Engineer: This site mixes exposed hydrophobic side chains with polar and acidic ones, mostly on helices. How does a nanobody cover the first kind while satisfying the rest?

The target is a response regulatory domain-containing protein from Chloroflexota: MRRLQILFVDNDANVHSRMQQALERDFAVQCVRSIHEAVSYLNAPVLPDILITEVMIGQENGLDLCRYVRGISTLRHLPIMLLTSRTALQDKVAGFSAGADDYVVKPFDPHHLTARIRLLSRIKRIERKASNNPGINA

The starting nanobody, numbered sequentially rather than by an antibody scheme: QVQLVESGGGLVQPGGSLRLSCVDSRSLIDSYFVNWYRQAPGKERELVAALIGEETAVYADSVKGRFTISRDNAKNTVYLQMRDLKPEDTAVYYCNLRAPGTRLPSPWGQGTQVTVSS

This is the structural model for those sequences.
Amino acid sequence: MRRLQILFVDNDANVHSRMQQALERDFAVQCVRSIHEAVSYLNAPVLPDILITEVMIGQENGLDLCRYVRGISTLRHLPIMLLTSRTALQDKVAGFSAGADDYVVKPFDPHHLTARIRLLSRIKRIERKASNNPGINA
Amino acid sequence: QVQLVESGGGLVQPGGSLRLSCVDSRSLIDSYFVNWYRQAPGKERELVAALIGEETAVYADSVKGRFTISRDNAKNTVYLQMRDLKPEDTAVYYCNLRAPGTRLPSPWGQGTQVTVSS
Repeated sequence: MRRLQILFVDNDANVHSRMQQALERDFAVQCVRSIHEAVSYLNAPVLPDILITEVMIGQENGLDLCRYVRGISTLRHLPIMLLTSRTALQDKVAGFSAGADDYVVKPFDPHHLTARIRLLSRIKRIERKASNNPGINA
Repeated sequence: QVQLVESGGGLVQPGGSLRLSCVDSRSLIDSYFVNWYRQAPGKERELVAALIGEETAVYADSVKGRFTISRDNAKNTVYLQMRDLKPEDTAVYYCNLRAPGTRLPSPWGQGTQVTVSS
């Protein structure tokens, strides 16, 4: 089995370093600094297995990236985790409304994050397969 | 097959302006997410601007504040307004579409050459 591919979007290069160190044993982690770079990867032939994004990416809103992914039917099942320092209830509600599947507040425990990534990716893969083959469980 | 036609390129001095156009004769532009790419000699094609929502555009850092992407649905045309052009903007520029039902953007057209030289 190939390693799960993570696309991680955050403007902060220090967070990129911590993310790589935390996750690279278990995952292939591609870090980018902007929504423009994330869209470039999502237009490529090989898709990531999970998108992890900050809410505030410099002056850009990561929730626009979530809406973009959900607006494309071949991407709409892509697992999306928000990983952010924003803790307000309204930020969490906005995140899930934009289509995020999980909301994680910084700072994070690497082992807990790894477990959440694996679980989310497996559940969404099962949901995607059920959506594409509705007769399998009949 | 979707065929997009890019136009509006040319030779321009540094600091100049150009407006590129991308036309779709099948009237598909208003249903799709639109991308502008460029490719300089010897380099890989890179995304420079994209419409990722009805009024939401994203830009590469190298062009932010200088380039503006816009859409005119009545003309089935997308524009890339380029201001304060620099020699490093010299490239062939391409547009393409990302449709809801496809994994990949539309096939590449021939593009339009932009040359910025003193």

Analyst: The structures and outcomes here are all computed predictions, not measurements.

Engineer: Is P100L, in CDR3, harmful or helpful to the complex?

Analyst: Harmful, by prediction. Pro100 hydrogen-bonds through its backbone to target Ser73, whereas the leucine variant has no reliable pose. Proline's ring may hold the loop in shape.

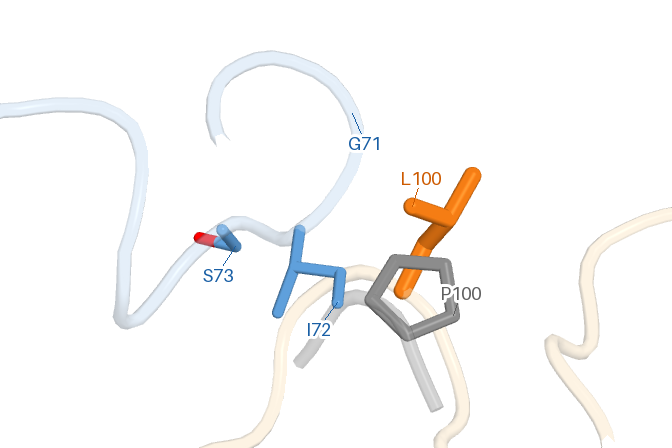
P100L near target Gly71, Ile72 and Ser73, with the old side chain gray, the new orange and the target blue. Dashes in these pictures mark polar contacts in a single prediction; the discussion ignores those that don't recur across predictions.

Engineer: Could N35S in CDR1, with V58E and Y59R in CDR2, boost affinity?

Analyst: No, predicted binding falls sharply, with no dependable pose. Val58 rests against target Ile35 and His36, while the other two positions only graze the target. Burying a charge could be costly, but that mutation isn't isolated.

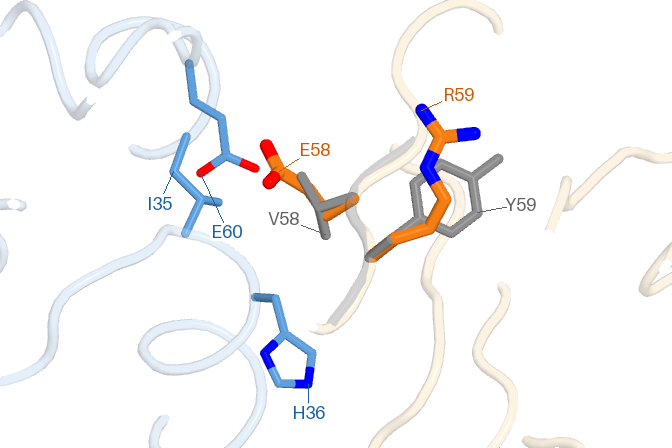
V58E and Y59R, overlaid on the earlier pose, near target Ile35, His36 and Glu60.

Engineer: Before I order A50G, in CDR2, does it hurt binding?

Analyst: Yes, modelled binding suffers badly. Ala50 only brushes target Val39, yet glycine leaves no credible pose. That contact hardly explains the loss; added flexibility may loosen the strand.

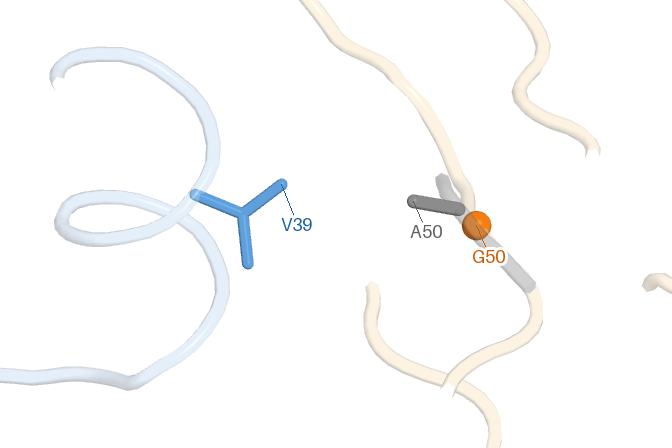
A50G beside target Val39.

Engineer: Is P105Y, in CDR3, harmful or helpful?

Analyst: Harmful in the model. Pro105 lies against target Asn43, and the variant can't be placed reliably. Lost rigidity or added bulk could be responsible.

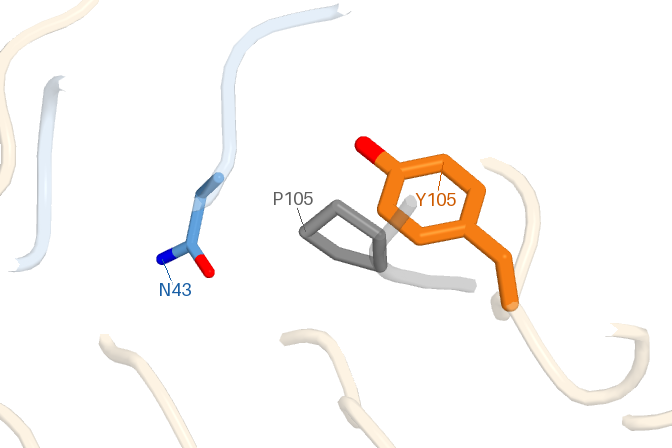
P105Y, overlaid on the earlier pose, beside target Asn43.

Engineer: Could V34P in CDR1, with R98K and T102S in CDR3, strengthen binding?

Analyst: No, predicted binding stays about level, so the parent sequence stands. Arg98 hydrogen-bonds to target Asn43 and the Leu42 backbone; lysine instead leans on target Ile72. Position 102 loses its backbone bond to target Thr74, and position 34 makes no steady contact either way.

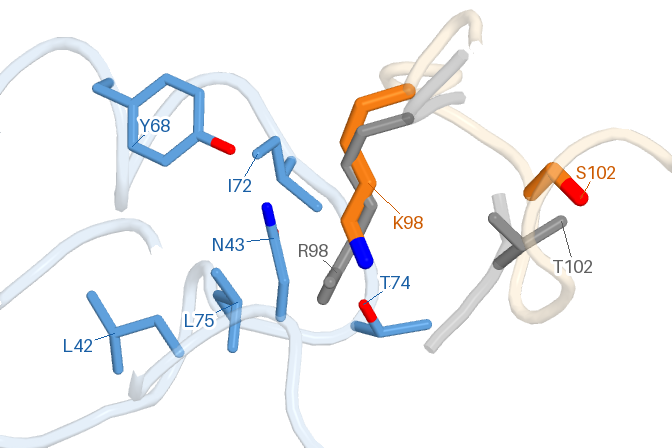
R98K and T102S among target Leu42, Asn43, Ile72 and Thr74.

Engineer: Before F33Y, in CDR1, goes on the order sheet, does it hurt?

Analyst: No, it's predicted to help, and it joins the parent sequence. The ring still covers target Tyr68 and Ile72 and now reaches Gly71, plausibly because the hydroxyl extends it. Binder Arg103 also gains contact with target Leu47.

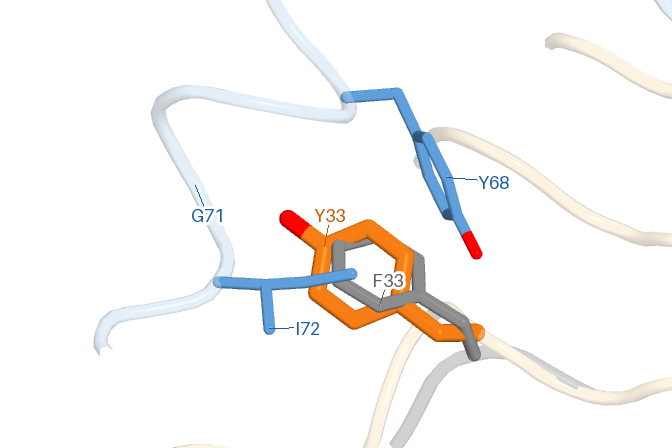
F33Y with target Tyr68, Gly71 and Ile72.

Engineer: Are Y33L, T56K in CDR2 and G101R in CDR3 harmful or helpful together?

Analyst: Very harmful, by prediction, with no trustworthy pose. In the parent sequence, Tyr33 covers its patch, Thr56 meets target Asp64, and Gly101's backbone bonds to target Ser73. Losing the broad aromatic face is one possible cause.

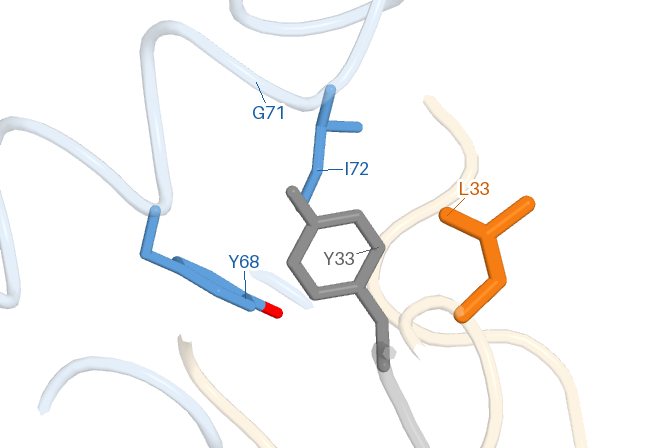
Y33L with target Tyr68, Gly71 and Ile72.

Engineer: Could Y59V boost affinity?

Analyst: No, it's expected to reduce it. Either residue just grazes target His36, but binder Lys64 loses its salt bridge to target Glu60, and binder Arg103 leaves target Leu47. The effect looks indirect.

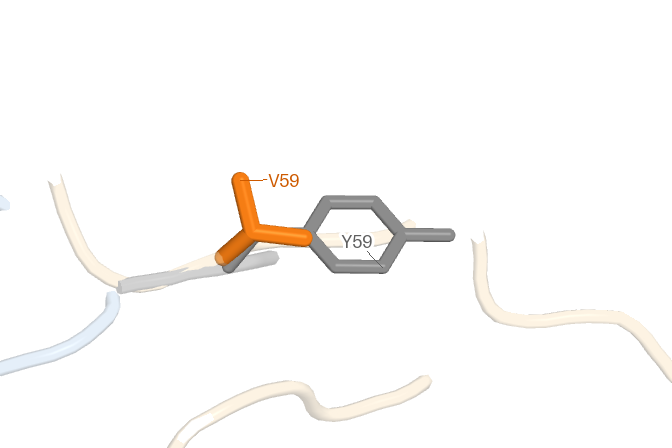
Y59V, with no target residue near enough to draw.

Engineer: Before I order T102S alone, does it hurt binding?

Analyst: No, computed binding improves, and it's carried forward. Serine keeps the backbone bond to target Thr74, while hydrogen bonding to target Ser73 shifts from binder Gly101 to Pro100. Dropping threonine's methyl may let the loop settle.

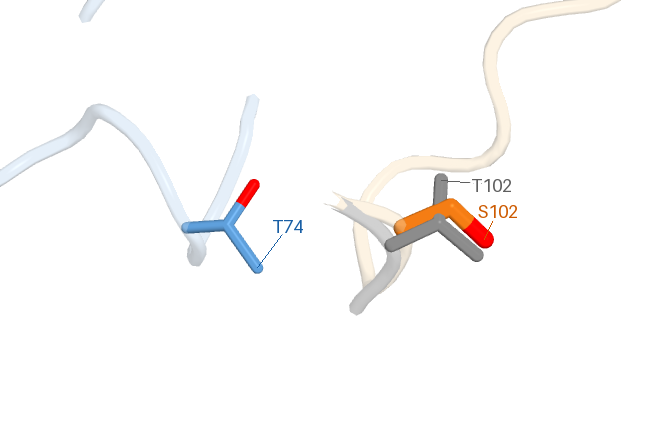
T102S beside target Thr74.

Engineer: Is P100R harmful or helpful?

Analyst: Harmful in the prediction. Proline's backbone bonds to target Ser73 vanish, arginine finds no steady partner, and binder Asn35 loses a hydrogen bond to target Asn43. Like leucine, arginine lacks the ring that probably shapes this turn.

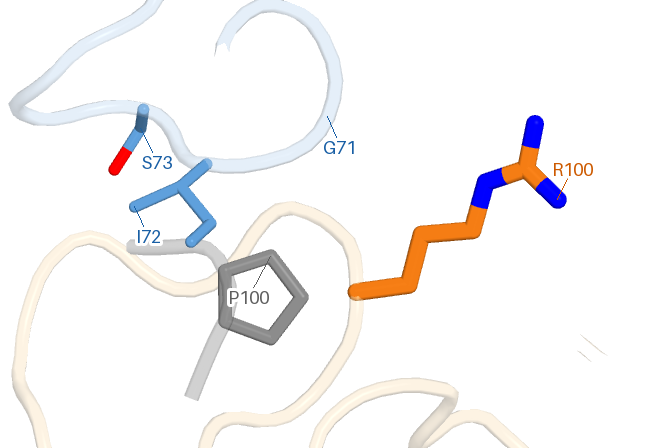
P100R near target Gly71, Ile72 and Ser73.

Engineer: Could I52M in CDR2, with R98L and L104M in CDR3, strengthen binding?

Analyst: No, modelled binding drops steeply, and no convincing pose emerges. Ile52 normally sits against target Asp64 and Tyr68, and Leu104 against target Pro45. Leucine cannot replace Arg98's side-chain hydrogen bonds, though any of these mutations could contribute.

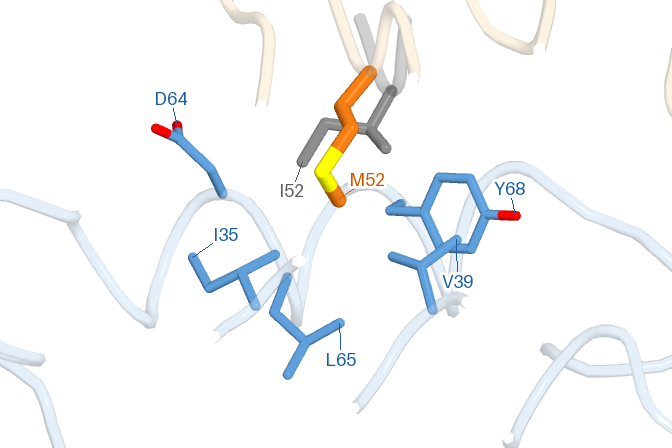
I52M among target Ile35, Val39, Asp64, Leu65 and Tyr68.

Engineer: Before I order V34P, T56K and G101Y together, do they hurt?

Analyst: No, they're predicted to help, and all enter the parent sequence. The contacts don't explain why. Position 34 still lacks a steady contact, 56 still meets target Asp64, and 101 still skims target Ser73 and Thr74, while binder Asn35 loses its bond to target Asn43. Lysine beside an aspartate is chemically attractive, but can't take sole credit.

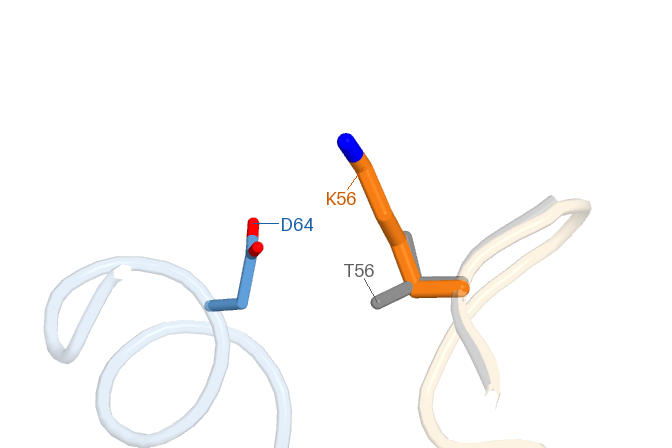
T56K beside target Asp64.

Engineer: Are V58M, R103F and L104F harmful or helpful together?

Analyst: Very harmful in the model, leaving the pose uncertain. Val58 fits against target Ile35 and His36. In CDR3, Arg103 hydrogen-bonds to the target backbone at Ala44 and Pro45, and Leu104 rests on that proline. Phenylalanine can't make those bonds, and extra bulk at 58 or 104 may crowd the fit.

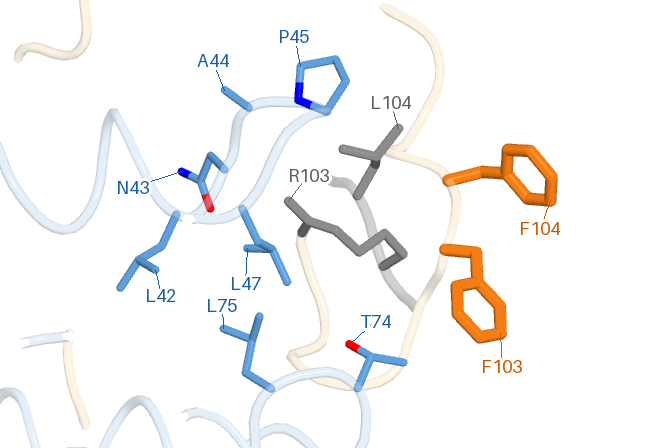
R103F and L104F, overlaid on the earlier pose, near target Ala44, Pro45 and Leu47.

Engineer: Could L104G boost affinity?

Analyst: No, predicted binding weakens. Glycine gives up target Pro45 and only brushes Asn43. Neighbouring Arg103 loses its contacts too, although binder Arg98 gains a hydrogen bond to target Thr74. Leucine probably anchors this stretch.

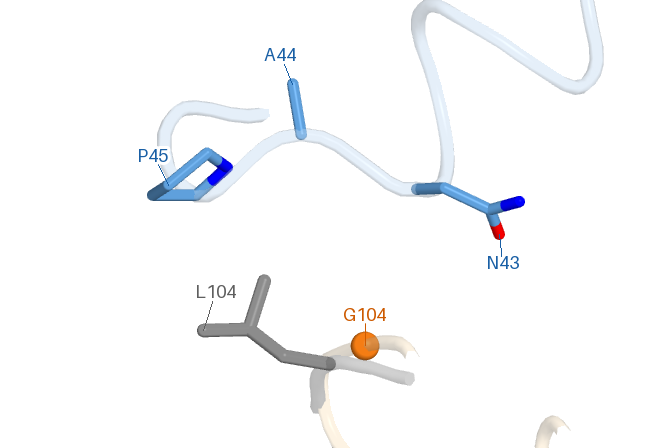
L104G near target Asn43, Ala44 and Pro45.

Engineer: Before I order A99S, R103D and S106D, all in CDR3, do they hurt?

Analyst: No, computed binding improves, and they're kept. Ala99 merely grazes target Ile72, whereas Ser99 takes over Pro100's backbone bonding to target Ser73. Binder Arg98 trades its bond to target Leu42 for one to Thr74. Neither aspartate makes steady contact, so Arg103's interactions prove dispensable in this combination. The loop seems to rearrange, with no single mutation clearly responsible.

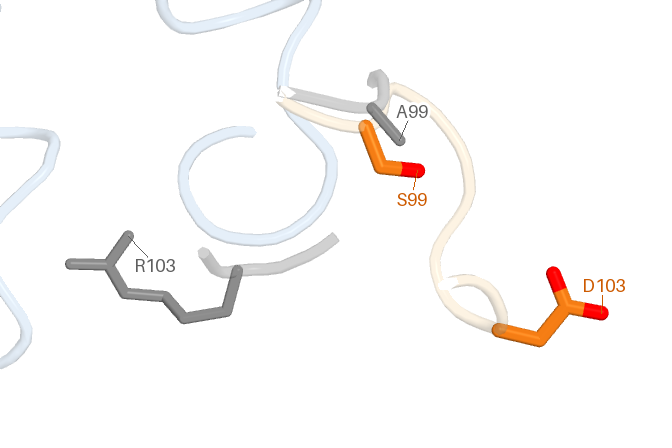
R103D and A99S, with the old binder overlaid on the new pose and no target residue near enough to draw.

Engineer: Which design comes out best overall?

Analyst: That variant, predicted to bind far better than the start, with a confidently modelled interface. It carries F33Y, V34P, T56K, A99S, G101Y, T102S, R103D and S106D: QVQLVESGGGLVQPGGSLRLSCVDSRSLIDSYYPNWYRQAPGKERELVAALIGEEKAVYADSVKGRFTISRDNAKNTVYLQMRDLKPEDTAVYYCNLRSPYSDLPDPWGQGTQVTVSS

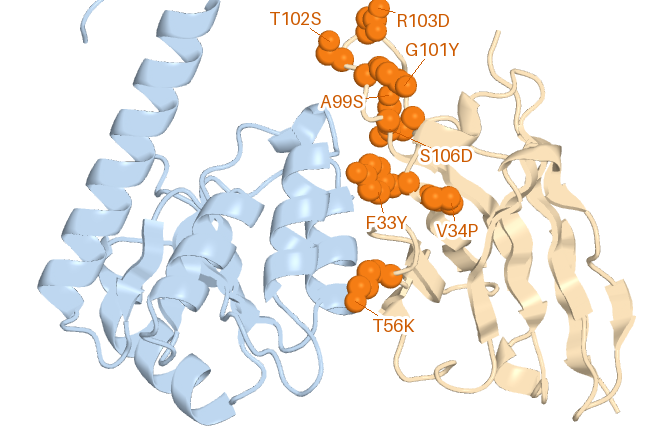
The whole final complex, target pale blue and binder pale orange, with mutated side chains as orange spheres.

Engineer: So what does this target want from a binder?

Analyst: The predictions favor tyrosine at 33 over target Tyr68, Gly71 and Ile72, with aliphatic Ile52 alongside. Binder Leu47, Val58 and Ala60 supply nonpolar cover around target His36. Binder Tyr37 and Arg98 hydrogen-bond to target Asn43, and Lys56 forms a salt bridge with target Asp64 in the final model.

In CDR3, they favor a backbone that can bond to target Ser73, with proline at 100 and 105, serine at 102 and leucine at 104. They disfavor glycine at 50 or 104, valine at 59, and large replacements for those prolines. Leucine at 33 or 98 and longer side chains at 58 also look risky, though only from combined mutations.